Engineer: The target is a type II toxin-antitoxin system RelE/ParE family toxin from Burkholderiaceae: MIRVDFAETFVERLEAISKFILEQQDALSAPQRMDDLWEQIFRFRDLVMIHPQLGRPAEFLATQSIEGQTRLDKLKRLASEAGVPDFREYVLRSHVILYAHSETRAIVISIRHQRELGYAPPGD

The starting nanobody, numbered sequentially rather than by an antibody scheme, is: QVQLQESGGGLVQPGGSLTLSCAASGYISDDASIGWFRQAPGKENEGVAAIRIAINRPTYADSVKGRFTISRDNAKDTVYLRMNSLKPEDTAIYYCASQKRYRWTASNVDYWGQGTQVTVSS

Here is the predicted structure of the unmutated complex.
Amino acid sequence: MIRVDFAETFVERLEAISKFILEQQDALSAPQRMDDLWEQIFRFRDLVMIHPQLGRPAEFLATQSIEGQTRLDKLKRLASEAGVPDFREYVLRSHVILYAHSETRAIVISIRHQRELGYAPPGD
Amino acid sequence: QVQLQESGGGLVQPGGSLTLSCAASGYISDDASIGWFRQAPGKENEGVAAIRIAINRPTYADSVKGRFTISRDNAKDTVYLRMNSLKPEDTAIYYCASQKRYRWTASNVDYWGQGTQVTVSS
């Protein structure tokens, strides 16, 4: 089994998702949806510990901005320096997880809703 | 079988500080949270602070935010609650607990400690 860590960026995105879930539904259903999301996240972690190539290769579509390209280059450099050069996505029920890995470890970088394109080009 | 043992309670004057410890023995999955509840006389259990182990992320009740700090020592399987600027309304039995569910609420707790008394009085 390989080591899997959660980056601070993942935690920040998960907190934003949690706030969104809590604000959109009545109080009765939101806790169950958060439990379901956490179960999916930990099931993904357990699978990646055994199969680091579980997700699909991440496609970083070209960005039209210098700022976007700079952030992508920084991310790739940091991942390479951490020894996790392979970027992948894993699709949950309603969300997508971005992680980077090698043969011996993985870092879970971010999470987004499937229909959340954000402010970046598709594929971010 | 998980066992949780609290220590560090006592009598303190308003404005004072205490640090509670919770020693955990047995297996606690890192997809659980560990943290603290309190029960004041005649009141129901109130969630105080918790940390989700896998992501090392603390959460706090609004009534203690900015005054209390939860932390965890992985090497010793020990969770700490540093309590500063204590008020009489912080007087309660403090319980260490662990649970897997998202909401930090007494009904979701899988394992309870025995409790330690904190009394804030002049």

How does it sit?

Analyst: Every structure and outcome here is a computed prediction, with nothing measured in a lab. The binder covers a mostly helical surface. In CDR1, Asp30 forms a salt bridge with target Arg45, and Asp31 touches Phe42. In CDR2, Arg52 meets target Trp38, Ala54 meets Phe42, Ile55 lies against Phe6, Val11 and Trp38, and Arg57 touches Val11 and pairs with Glu15. In CDR3, Arg101 pairs with target Asp35, Tyr102 touches Met34 and makes a backbone hydrogen bond to Asp35, and Arg103 rests on Pro31.

Engineer: What does the substitution Tyr102→Trp do in CDR3?

Analyst: Predicted binding is stronger. Tryptophan keeps tyrosine's contacts, reaches target Leu14, Ser18 and Trp38, and hydrogen-bonds to Ser18. The larger ring probably fills this mostly hydrophobic patch better. Binder Asp31 also gains a backbone hydrogen bond to Trp38. Trp102 carries forward.

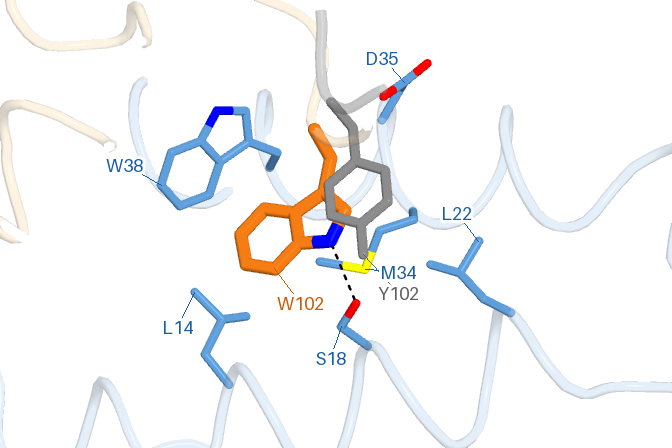
Tyr102→Trp near target Leu14, Ser18, Met34 and Trp38, with the old side chain gray, the new one orange and target residues blue. Here and below, any dashes link polar atoms that lie close in one sampled model; the text counts only contacts that most of the models share.

Engineer: And Ile55→Leu in CDR2?

Analyst: The modelled interaction gets stronger. Leucine retains target Phe6, Val11 and Trp38 and adds Phe10, so branching farther from the backbone seems to suit this cluster. Nearby, binder Asp30 picks up Phe42, while Asp31 and Ala54 settle against Trp38. Leu55 joins the best design so far.

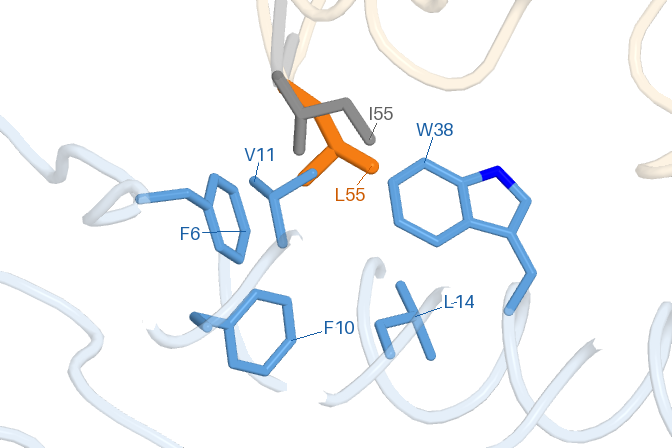
Ile55→Leu beside target Phe6, Phe10, Val11 and Trp38.

Engineer: What about Asp30→Phe in CDR1?

Analyst: It ranks far lower, and the binder cannot be placed reliably. Aspartate touches target Phe42 and pairs with Arg45. Phenylalanine cannot form that salt bridge and adds bulk, either of which may be responsible. Asp30 stays.

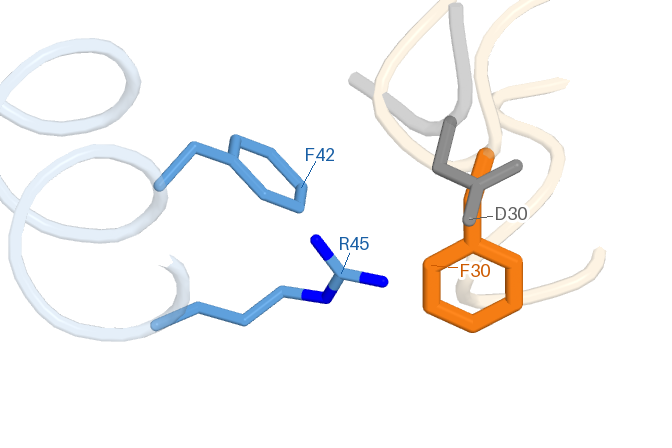
Asp30→Phe with target Phe42 and Arg45.

Engineer: Suppose the round combines Asp30→Phe/Trp102→Tyr?

Analyst: The pair underperforms badly in silico, with an uncertain pose, and is dropped. It gives up the charge facing target Arg45 and the ring that hydrogen-bonds to Ser18. Phe30 alone already causes a large decline, so tyrosine's share is unclear.

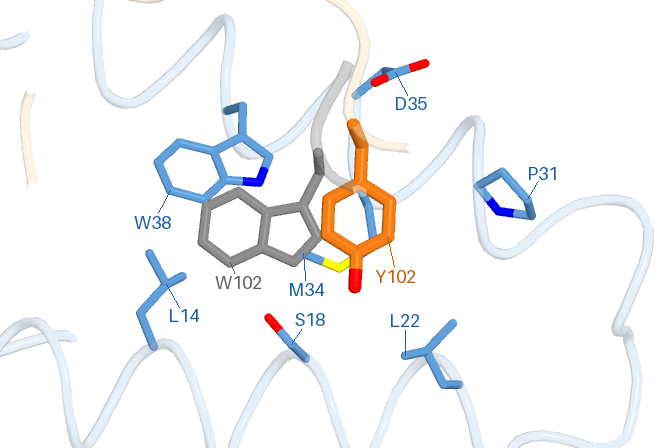
Trp102→Tyr near target Leu14, Ser18, Met34 and Trp38.

Engineer: How does Trp102→Gly fare?

Analyst: Predicted affinity is much lower, and no trustworthy pose emerges. Glycine has no side chain to cover target Leu14, Met34 and Trp38, and it may also loosen the loop. Trp102 remains.

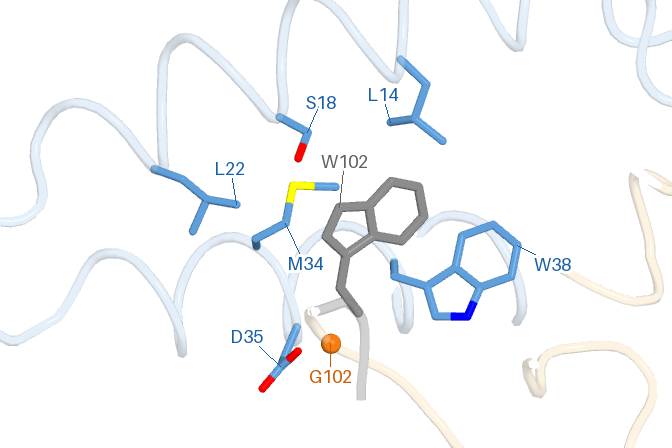
Trp102→Gly laid onto the earlier design's pose, near target Leu14, Met34 and Trp38.

Engineer: What happens with Asp31→Met/Ala54→Tyr?

Analyst: The modelled interaction gets much weaker, so neither is kept. Both original residues touch target Trp38 and Phe42, whereas Met31 only grazes Phe42. Tyr54 keeps Phe42, reaches Phe6 and hydrogen-bonds to Arg45, but leaves Trp38. Binder Trp102 also loses its bond to Ser18. The bulkier pair may shift the binder, though neither can be blamed alone.

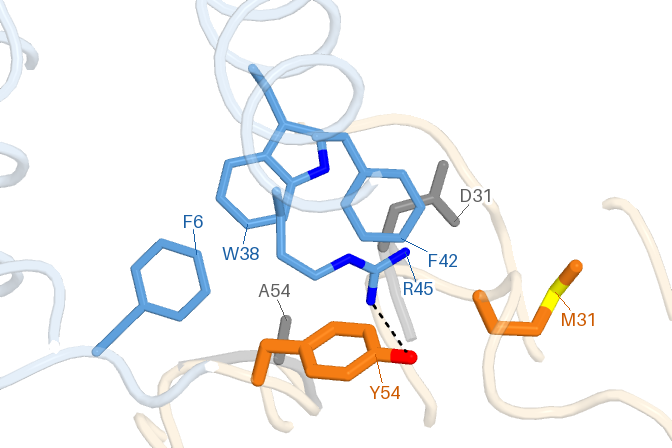
Asp31→Met/Ala54→Tyr with target Phe6, Trp38, Phe42 and Arg45.

Engineer: And Ala54→Pro/Trp102→Tyr?

Analyst: Predicted binding is far weaker. Pro54 keeps target Phe42 but loses Trp38, as does binder Asp31. Tyr102 covers the same patch as tryptophan without the Ser18 hydrogen bond. That loss and proline's backbone constraint could both contribute, and the pair is discarded.

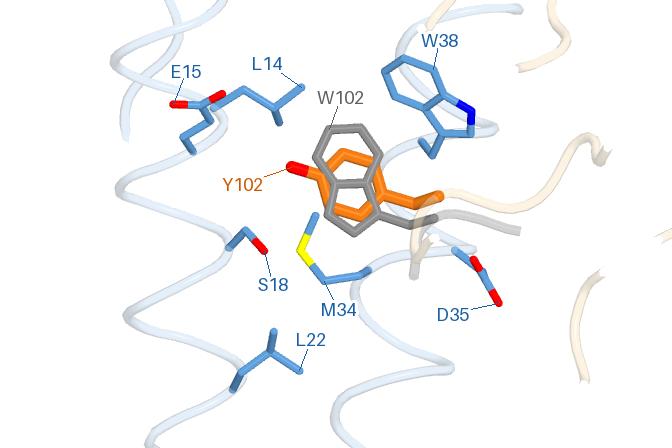
Trp102→Tyr among target Leu14, Ser18, Met34, Asp35 and Trp38.

Engineer: What does Ser29→Tyr do in CDR1?

Analyst: It ranks about the same. Serine only brushes target Phe42, while tyrosine hydrogen-bonds to Asp46. However, binder Asp31, Arg52 and Ala54 no longer lie against Trp38, which may cancel the gain. Ser29 stays.

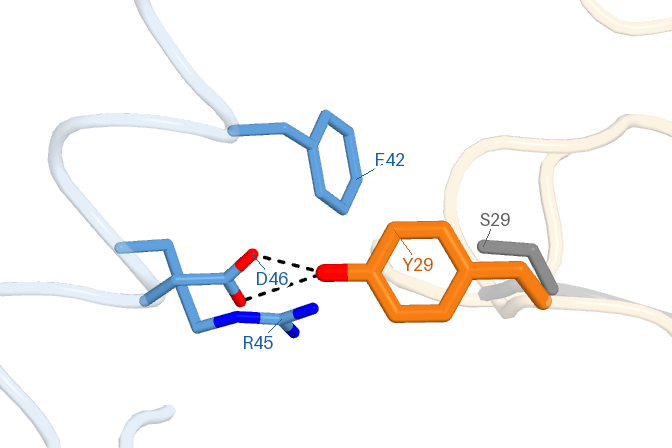
Ser29→Tyr near target Phe42, Arg45 and Asp46.

Engineer: How about Asp31→Glu/Pro58→Ala?

Analyst: This outperforms the best design so far in silico, and both carry forward. Glu31 keeps target Phe42 and trades Trp38 for salt bridges with Arg43 and Arg45, despite approaching negative Asp46. Binder Lys100 gains a backbone hydrogen bond to Trp38, while Ala54 leaves Trp38 and Asp30 leaves Phe42. Position 58 in CDR2 has no steady target contact either way. Glutamate's longer reach is a plausible cause, but an indirect effect of Ala58 cannot be excluded.

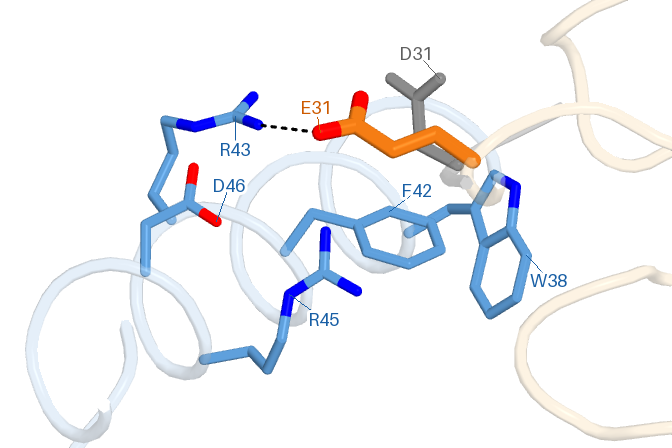
Asp31→Glu with target Phe42, Arg43, Arg45 and Asp46.

Engineer: On that background, what does Ala54→Pro/Trp102→Tyr give?

Analyst: It ranks far lower, now without a dependable pose, and is set aside. It alters both the small residue against target Phe42 and the ring bonded to Ser18, so their effects remain inseparable.

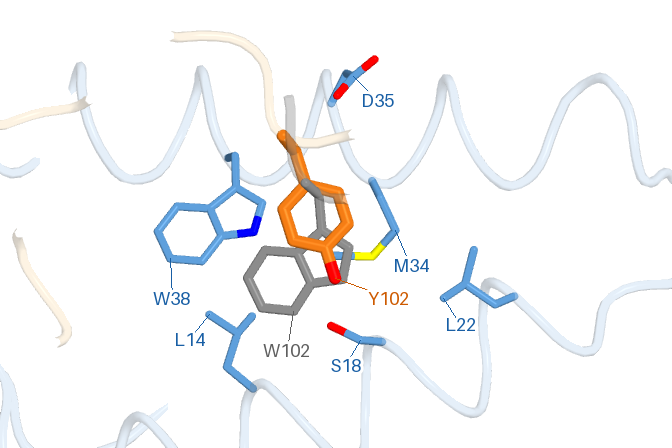
Trp102→Tyr beside target Leu14, Ser18, Met34 and Trp38.

Engineer: What about Leu55→Asn?

Analyst: Predicted affinity is far lower, and the binder's placement becomes uncertain. Leucine nestles among target Phe6, Phe10, Val11 and Trp38. Asparagine is similar in size, but its polar amide would probably shed water there without finding good partners. Leu55 is retained.

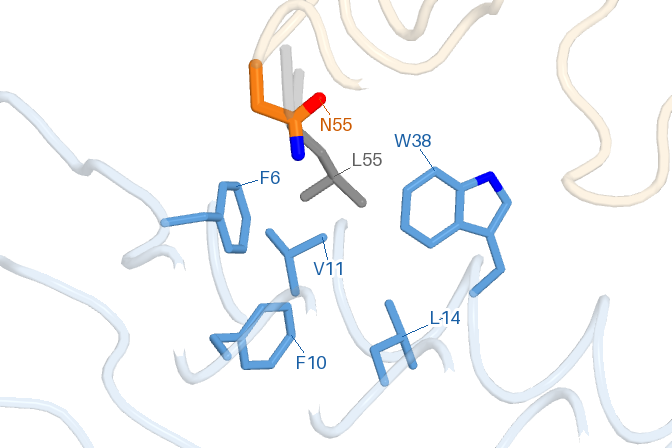
Leu55→Asn laid onto the earlier design's pose, with target Phe6, Phe10, Val11 and Trp38.

Engineer: And Glu31→Leu?

Analyst: Predicted binding is weaker. Leucine keeps target Phe42 and regains Trp38, but forfeits the salt bridges to Arg43 and Arg45. Binder Lys100 loses its bond to Trp38, and Arg103 leaves Pro31. With Ala58 unchanged, this suggests that a charge reaching the arginines is worth more than extra hydrophobic contact. Glu31 stays.

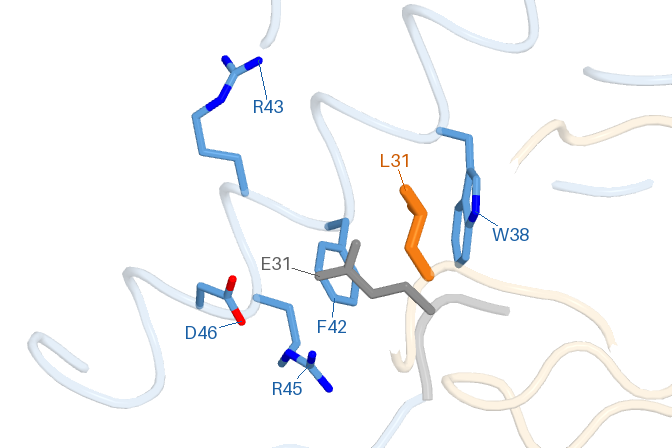
Glu31→Leu near target Trp38, Phe42, Arg43 and Arg45.

Engineer: What comes of Leu55→Asp/Arg103→Thr?

Analyst: The design underperforms severely in silico, has no reliable pose and is dropped. Aspartate would put a charge in leucine's hydrophobic cluster, and threonine may be too short to follow arginine to target Leu22 and Pro31. The asparagine result makes position 55 a suspect, but neither substitution is isolated.

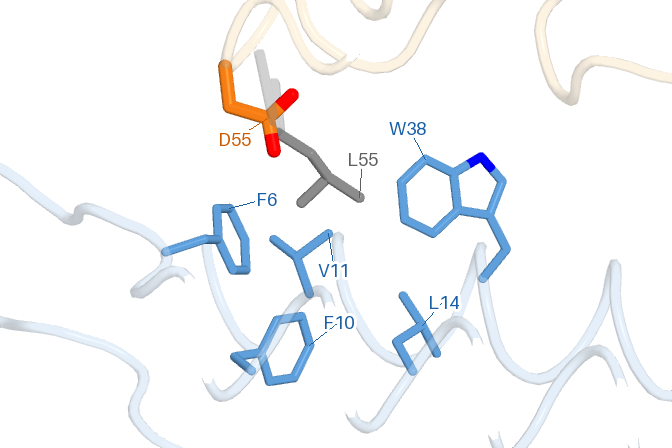
Leu55→Asp laid onto the earlier design's pose, near target Phe6, Phe10, Val11 and Trp38.

Engineer: How does Arg57→Glu/Arg101→Phe compare?

Analyst: Predicted affinity is essentially unchanged, so neither is adopted. Glu57 still touches target Val11 and Glu15, but loses arginine's salt bridges to Glu8 and Glu15 and puts like charges close together. Binder Arg52 now pairs with Glu15 and touches Trp38, perhaps compensating. Phe101 rests against target Asp35, as Arg101 does.

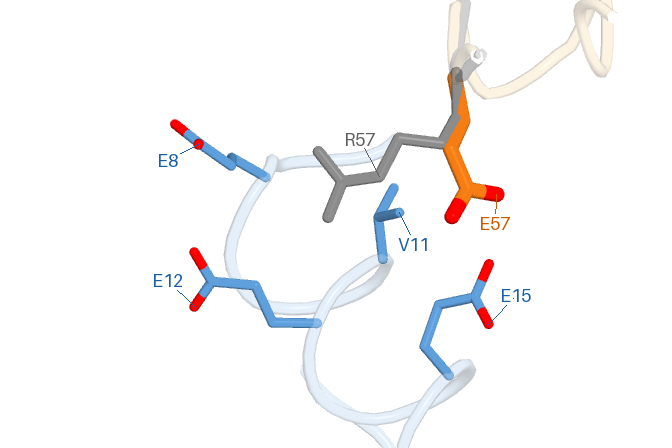
Arg57→Glu with target Glu8, Val11, Glu12 and Glu15.

Engineer: And Arg57→Glu alone?

Analyst: It ranks about level with the best design so far, which keeps Arg57. The same salt bridges disappear, and binder Arg52 again steps in at target Glu15, which may explain the tolerance. The similar outcome with and without Phe101 suggests that substitution matters little here.

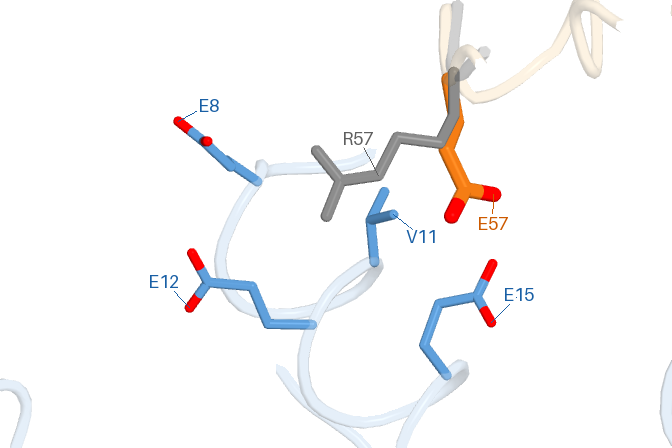
Arg57→Glu beside target Glu8, Val11 and Glu15.

Engineer: Which design is best overall?

Analyst: The one carrying Asp31→Glu/Ile55→Leu/Pro58→Ala/Tyr102→Trp. It ranks far higher than the start and has a confidently predicted interface: QVQLQESGGGLVQPGGSLTLSCAASGYISDEASIGWFRQAPGKENEGVAAIRIALNRATYADSVKGRFTISRDNAKDTVYLRMNSLKPEDTAIYYCASQKRWRWTASNVDYWGQGTQVTVSS

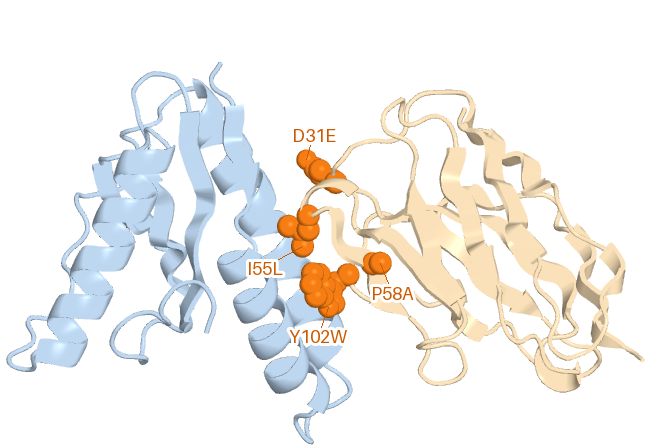
The whole final complex, target pale blue and binder pale orange, with side chains that differ from the start as orange spheres.

Engineer: So what does this target want from a binder?

Analyst: The predictions favor hydrophobic anchors on either side of target Trp38. Binder position 55 suits leucine, against Phe6, Phe10 and Val11. Position 102 suits tryptophan, which covers Leu14 and Met34 and hydrogen-bonds to Ser18. Acidic residues are favored at the CDR1 edge, with Asp30 facing target Arg45 and Glu31 reaching Arg43 and Arg45. Binder positions 29, 57 and 101 tolerate the replacements tried.

The predictions argue against a polar residue at 55, a smaller one at 102, and phenylalanine at 30 or leucine at 31 in place of the acids. Alanine is the cautious choice at 54, although tyrosine and proline appear there only alongside other substitutions.